Researcher: How does a nanobody grip a surface where aromatic and aliphatic side chains lie among charged ones? The target is an mRNA-degrading endonuclease from a Poribacteria bacterium.

Target sequence: MVSSTLYSGDYIPVRGDVVEINLDPQQGSEIRKRRPAVVVSSWNFNLRQNIAVVCPITRTVRGIAFEVPIPDGLPVDGVIRVDQVKSLDWGARGVKYLCYLPDEIIDIVSDKIEAIIWGE

Starting nanobody: QVQLVESGGGLVQAGGSLRLSCTASGRSISEFGMAWFRQAPGKERDRVSAINRDGSVTWYHDSVKGRFTISRDNAKNTVYLQMNSLKPEDTAVYYCAAQDPDRRDRSGRFIYWGQGTQVTVSS

Modelled complex:
């Protein structure tokens, strides 16, 4: 049986992870806002550069085609905003693992990213 | 199940070198990303270095860059940490750990850990 401390460098993001990450860091004594996001980039990519490609999760539903609902039974709720995909330095912004999405949902998110990039 | 056993620790003078080995049994390490962690007394465990399944991507904590080299030999089911120019602050228990980059175990974290090997660097 192995014990580990989650927040002391024990974590490298994996595609399909839902993480809490500071999307809007500021200097000094400001209050930082951390938000959930889905990691869509591979472990190899995330390791190499300390960079991850993520899609934010929000409870604000607009009903557009690039929203993917979070399944019931997970510790987060809302929709994945695939249209707001972004590249972030997860090492510098502080990342906290929350849960993992079913592969079906990750596939849908990936398909929507593809449609954004290559769609007709 | 994967069992990881570290070896190669010991007492060394500052400026010296050690090579740690981590040998796996039960499953092939070719399935896993591998990492070395260390924990000094009273301190939290820190990630020292990591390596992907085929060794093409490596990562080093800033405190060890240029001094430590991670490598793996999947045929021998072994991962290594070559530690050069050792300093007293490198004194710690060093742990080998494995993570499934594809989430097959659904944990998302380093889930297999060795028991650790002590490295002591005297001044």
């Amino acid at each position: 049986m192995v014990s580990s401390t989650l927040y002391s460098g024990d974590y490298i993001p994996v595609r399909g992870d839902v993480v809490e990450i500071n999307l809007d860091p500021q200097q000094g004594s400001e209050i930082r806002k951390r938000r959930p996001a889905v990691v869509v980039s591979s472990w190899n990519f995330n390791l190499r550069q300390n960079i991850a490609v993520v899609c934010p999760i929000t409870r604000t539903v607009r009903g557009i085609a690039f929203e993917v609902p979070i399944p019931d039974g997970l510790p987060v709720d809302g929709v994945i905003r695939v249209d707001q995909v972004k590249s972030l330095d997860w090492g510098a912004r502080g990342v906290k693992y929350l849960c993992y999405l079913p592969d079906e949902i990750i596939d849908i998110v990936s398909d929507k990213i593809e449609a954004i990039i290559w769609g007709e | 199940q994967v069992q990881l056993v570290e070896s190669g620790g010991g007492l060394v003078q500052a400026g010296g070198s050690l090579r740690l080995s981590c040998t796996a049994s039960g499953r092939s390490i070719s399935e896993f990303g591998m990492a070395w962690f260390r924990q000094a007394p009273g301190k939290e465990r820190d990630r020292v270095s990591a390596i992907n399944r085929d060794g093409s991507v490596t990562w080093y904590h800033d405190s060890v860059k240029g001094r430590f080299t991670i490598s793996r030999d999947n045929a021998k089911n072994t991962v290594y940490l070559q530690m050069n120019s050792l300093k007293p602050e490198d004194t710690a228990v060093y742990y080998c750990a494995a993570q499934d980059p594809d989430r097959r175990d659904r944990s998302g974290r380093f889930i297999y850990w060795g028991q650790g090997t002590q490295v002591t660097v005297s001044s």

Modeller: It has to cover the greasy groups while leaving the polar ones with partners. Every structure and outcome here is predicted, and none is measured. Numbering is sequential along each chain. Mutations are in the binder, and each design is compared with the baseline, the best so far.

Researcher: How does p.Ala50Phe with p.Asn52Pro stack up?

Modeller: Behind the baseline in predicted binding. In CDR2, Ala50 packs against target Leu47, and Asn52 against target Trp43 and Asn44. The variant has no reliable pose, so I can't separate the mutations' effects.

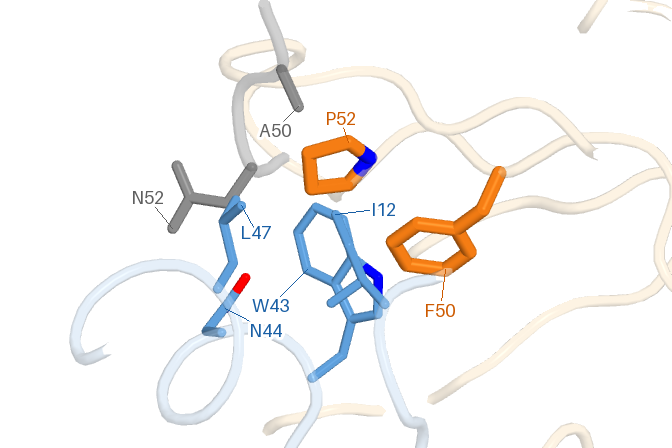
Binder mutations p.Ala50Phe and p.Asn52Pro near target Trp43, Asn44 and Leu47, with old side chains gray, new ones orange and target residues blue. These views use one predicted model apiece and draw its polar contacts as dashes; a bond that most other predictions lack is treated as absent in the text.

Researcher: How does p.Asn52Ser fare?

Modeller: Better, by prediction, and it becomes the baseline. Serine only grazes target Trp43 and Asn44, where asparagine packed. A smaller side chain may sit more easily against this helix.

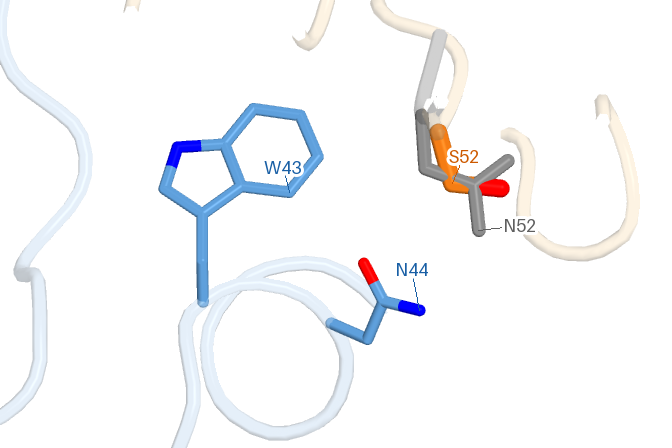
p.Asn52Ser beside target Trp43 and Asn44.

Researcher: Would I regret ordering p.Gly33Leu with p.Gly108Ala?

Modeller: Probably; predicted binding is far worse. Gly33 in CDR1 brushes target Trp43, while Gly108 in CDR3 skims target residues including Ile12, Asp17 and Tyr97. No dependable pose emerges, and either mutation could be responsible.

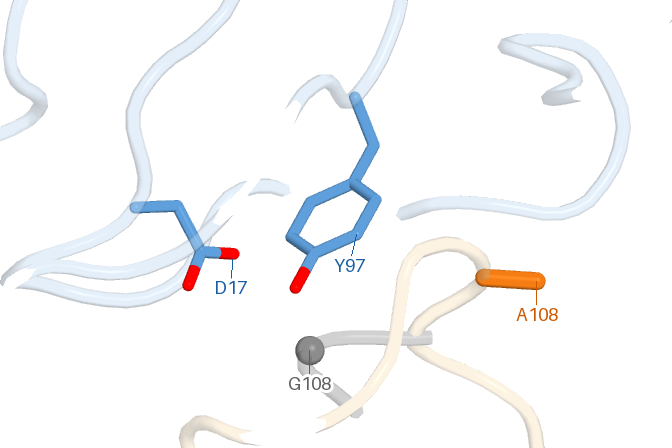
p.Gly108Ala laid onto the earlier pose, near target Asp17 and Tyr97.

Researcher: Would p.Arg103Tyr make the complex more or less stable?

Modeller: About equally stable in the model. This CDR3 arginine forms salt bridges with target Asp17 and Asp103 and hydrogen-bonds to the target's Arg15 backbone. Tyrosine gives those up, but packs on target Val14, Asp17, Tyr97 and Tyr100 and hydrogen-bonds to Tyr97. The trade seems even, and arginine stays.

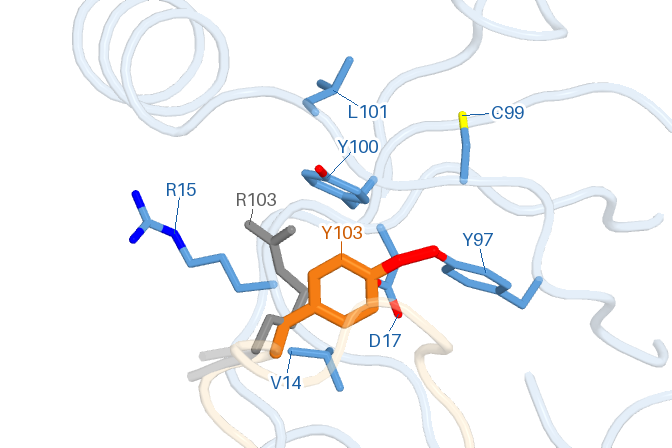
p.Arg103Tyr among target Val14, Asp17, Tyr97 and Tyr100.

Researcher: Should p.Arg109Lys bind worse than the baseline?

Modeller: No, about the same is expected. In CDR3, Arg109 rests on target Leu6 and Tyr97. Lysine keeps the charge and the Tyr97 contact, and isn't carried forward.

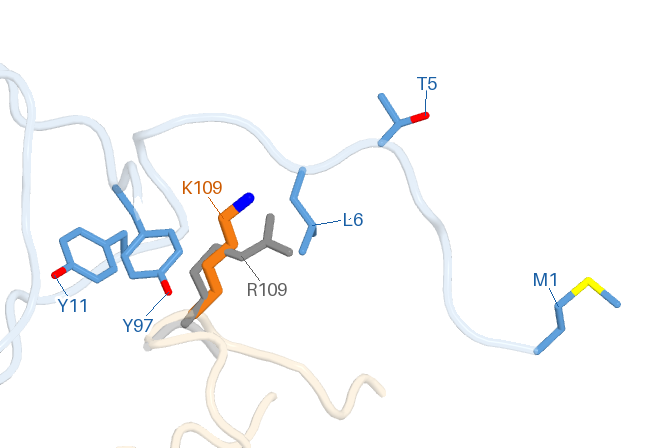
p.Arg109Lys near target Leu6 and Tyr97.

Researcher: Which way does p.Ser107Asn move binding?

Modeller: Neither way, as computed. The backbone of Ser107 in CDR3 hydrogen-bonds to target Tyr97, whereas asparagine has no lasting contact. That bond seems dispensable, though serine stays.

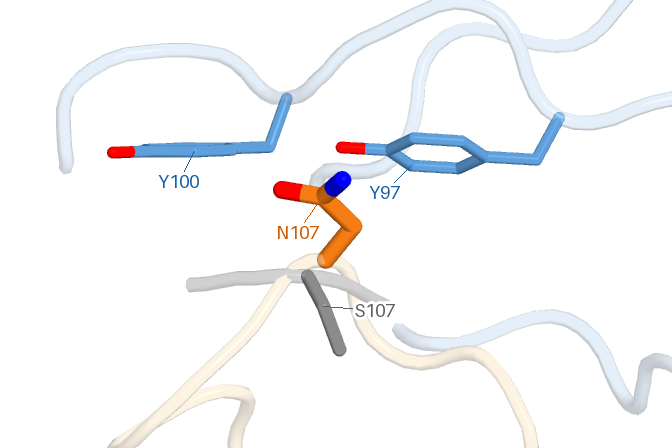
p.Ser107Asn near target Tyr97 and Tyr100.

Researcher: Where does p.Arg106Tyr with p.Arg109Tyr stand?

Modeller: Ahead in predicted binding, so both enter the baseline. CDR3 position 106 loses its packing on target Tyr100, while Tyr109 adds target Val2 and Tyr11 to Leu6 and Tyr97. A ring plausibly suits that hydrophobic patch, but the credit belongs to the pair. Binder Ser107 and Gly108 also gain hydrogen bonds to target Asp17 and Ile12, respectively, as binder Arg103 loses some contacts.

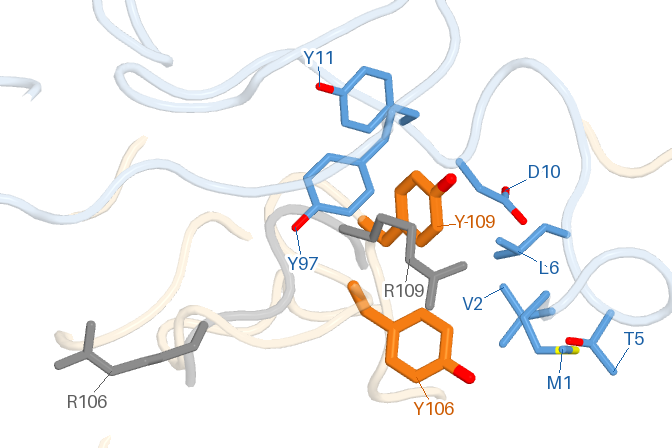
p.Arg106Tyr and p.Arg109Tyr, with target Val2, Leu6, Tyr11 and Tyr97.

Researcher: How does p.Val57Leu do?

Modeller: Far worse, the model predicts, so valine stays. Val57 in CDR2 packs on target Asn44, Leu47 and Arg48. Leucine loses Leu47, although binder Trp59 picks up target Asn50. Valine's compact branching may fit this helix better, but the contacts hardly explain so large a drop.

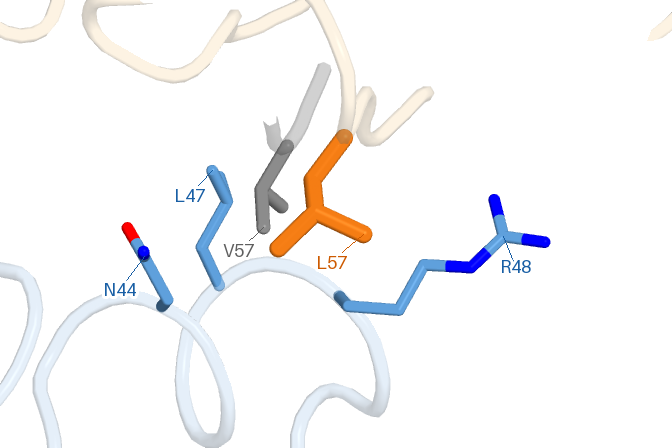
p.Val57Leu against target Asn44, Leu47 and Arg48.

Researcher: Is p.Ser52Tyr with p.Tyr109His an order I'd regret?

Modeller: Probably; modelled binding gets worse. Tyr52 packs on target Trp43 and Asn44, which serine only grazed. His109 keeps target Tyr11 and Tyr97 but releases Val2 and Leu6. Bulk at 52 or reduced coverage at 109 could each cost something.

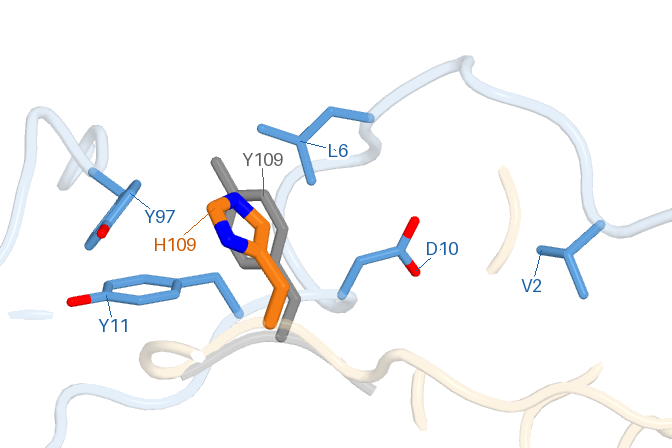
p.Tyr109His near target Val2, Leu6, Tyr11 and Tyr97.

Researcher: What happens to the complex's stability with p.Ser52Asn and p.Ser107Asn?

Modeller: It is predicted to stay about equal, and the baseline stands. Asn52 packs on target Trp43, while Asn107 loses serine's bond to target Asp17 and just brushes Tyr97. Serine's earlier advantage at 52 may therefore depend on context.

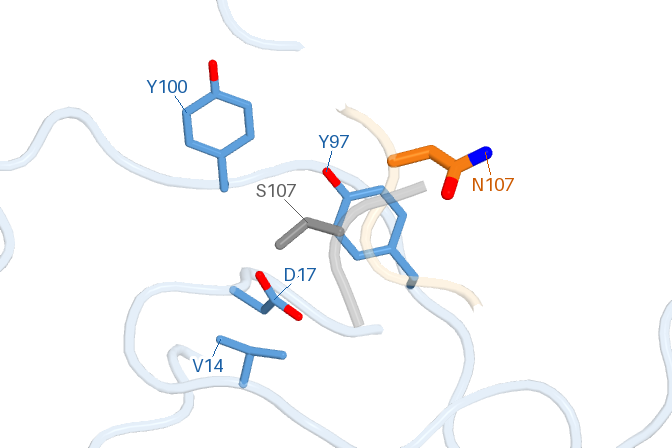
p.Ser107Asn near target Asp17 and Tyr97.

Researcher: Should p.Ser52Arg bind worse?

Modeller: Yes, far worse by prediction. Serine's light touch on target Trp43 and Asn44 gives way to no trustworthy pose. I infer that a long, charged side chain is hard to accommodate here.

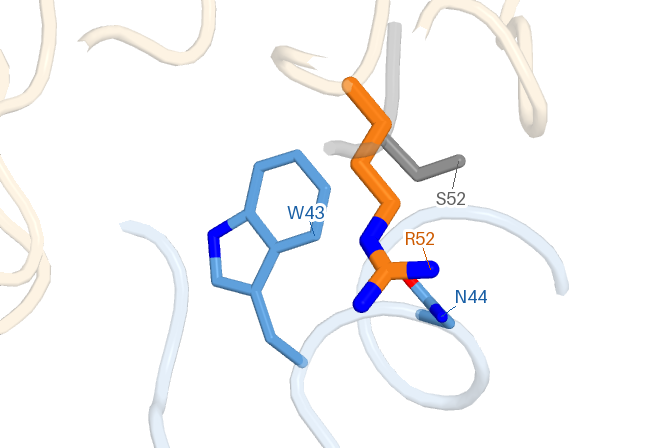
p.Ser52Arg beside target Trp43 and Asn44.

Researcher: In which direction does p.Gly33Trp shift binding?

Modeller: No shift is predicted, so glycine stays. Tryptophan packs on target Val14 and Trp43, where glycine scarcely reached Trp43. There seems to be room for bulk, but no reward for it.

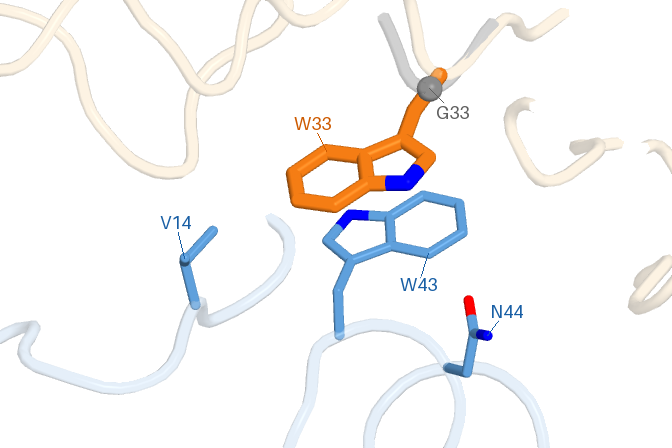
p.Gly33Trp near target Val14 and Trp43.

Researcher: How does p.Gly108Leu with p.Phe110Asp compare?

Modeller: Behind the baseline, as modelled, and the pose shifts. Leu108 packs on target Tyr97 but lacks glycine's backbone bond to target Ile12. Phe110 in CDR3 packs on target Asp10 and Ile12 and bonds to the Asp10 backbone; aspartate holds none of this. Repulsion from Asp10 may contribute, though neither mutation is isolated.

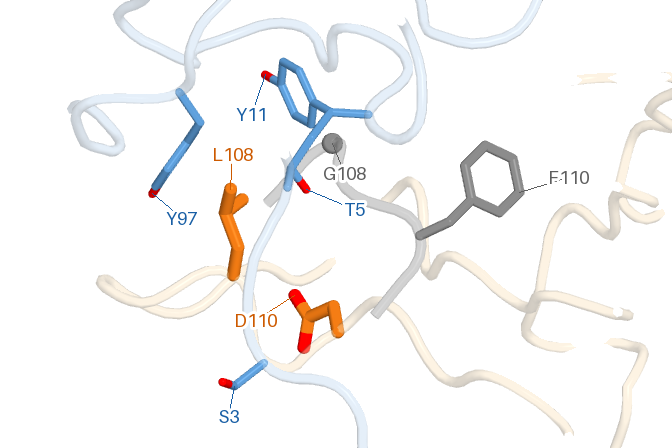
p.Gly108Leu and p.Phe110Asp, with the old binder laid onto the new pose, near target Tyr11 and Tyr97.

Researcher: How does p.Tyr109Leu fare?

Modeller: Worse in the prediction. Like histidine, leucine keeps target Tyr11 and Tyr97 but loses Val2 and Leu6. This mutation comes alone, which suggests that tyrosine's reach matters beyond simple hydrophobicity.

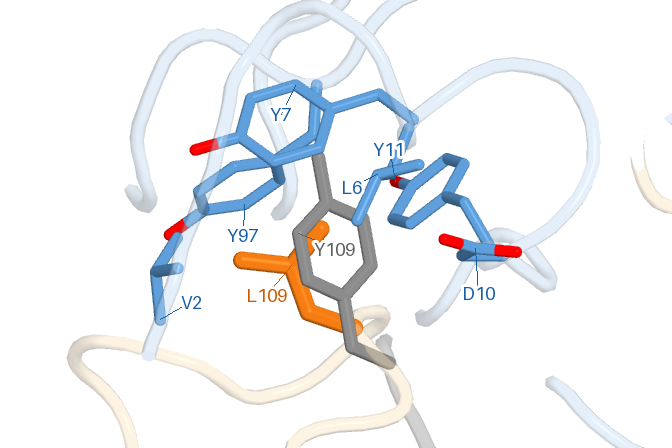
p.Tyr109Leu near target Val2, Leu6, Tyr11 and Tyr97.

Researcher: Would I regret p.Arg104Ser with p.Tyr109Arg?

Modeller: Probably; expected binding is far worse, with no credible pose. Arg104 in CDR3 only brushes target Tyr97, while Tyr109 covers the hydrophobic patch. Earlier baselines docked with Arg109, so losing the ring may not be the whole explanation.

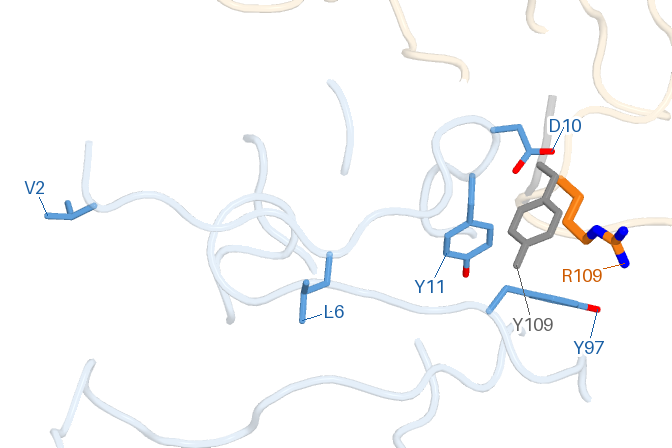
p.Tyr109Arg near target Val2, Leu6, Tyr11 and Tyr97.

Researcher: Is the complex more or less stable with p.Tyr106Met?

Modeller: About equally stable, as computed. Neither side chain holds a persistent target contact, which may explain the indifference. Tyrosine stays.

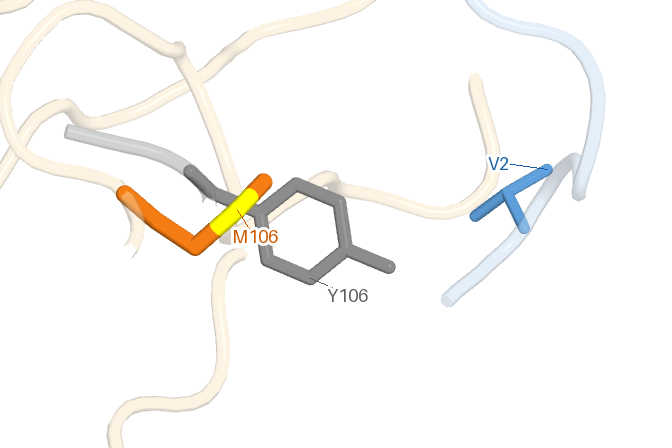
p.Tyr106Met, with target Val2 drawn.

Researcher: Should p.Pro101Leu bind worse than the baseline?

Modeller: No, it is predicted to bind far better, and it is kept. In the baseline, Pro101 of CDR3 has no steady contact, whereas leucine packs on target Trp43. Covering the indole with an aliphatic side chain is a plausible reason, and removing proline may also free the loop. The gain comes despite binder Gln99 losing its packing on Trp43, and binder Ser107 and Gly108 losing their bonds to target Asp17 and Ile12.

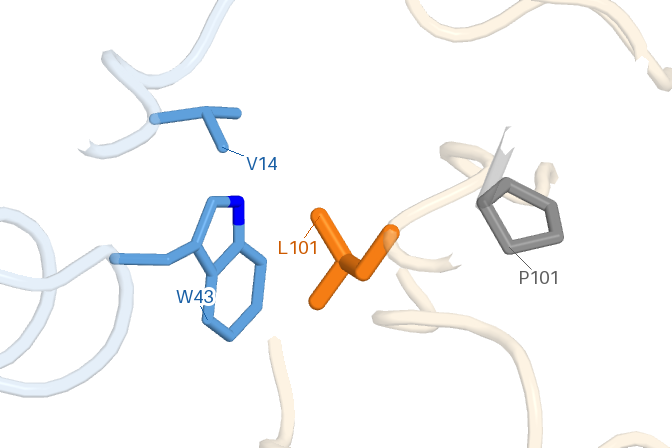
p.Pro101Leu near target Val14 and Trp43.

Researcher: Which design is best overall?

Modeller: That one, combining p.Asn52Ser, p.Pro101Leu, p.Arg106Tyr and p.Arg109Tyr. Its predicted binding is far better than the starting nanobody's, with a confidently modelled interface.

Final nanobody: QVQLVESGGGLVQAGGSLRLSCTASGRSISEFGMAWFRQAPGKERDRVSAISRDGSVTWYHDSVKGRFTISRDNAKNTVYLQMNSLKPEDTAVYYCAAQDLDRRDYSGYFIYWGQGTQVTVSS

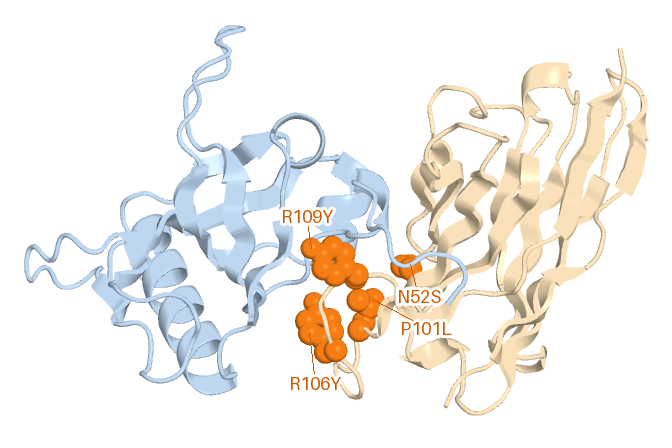
The final complex, with the target pale blue, the binder pale orange and side chains that differ from the start as orange spheres.

Researcher: What does this target want from a binder?

Modeller: The predictions favor leucine at binder position 101 against target Trp43, and tyrosine at 109, which finally lies on target Leu6, Asp10, Tyr11 and Tyr97. Against the target helix carrying Asn44 and Leu47, they favor compact side chains: serine at 52 and valine at 57.

The final model also has binder Phe110 on target Asp10 and Ile12, and binder Gln99 hydrogen-bonded to target Trp43 and the Ile12 backbone. Binder Arg45 and Arg103 pair with target Asp10 and Asp17, respectively. Binder Tyr106 now contacts target Asp17, Tyr97 and Tyr100, although it was replaceable earlier.

The predictions argue against arginine at 52 and leucine at 57 or 109. Changing Ala50, Gly108 or Phe110 deserves caution, though that evidence comes only from paired mutations.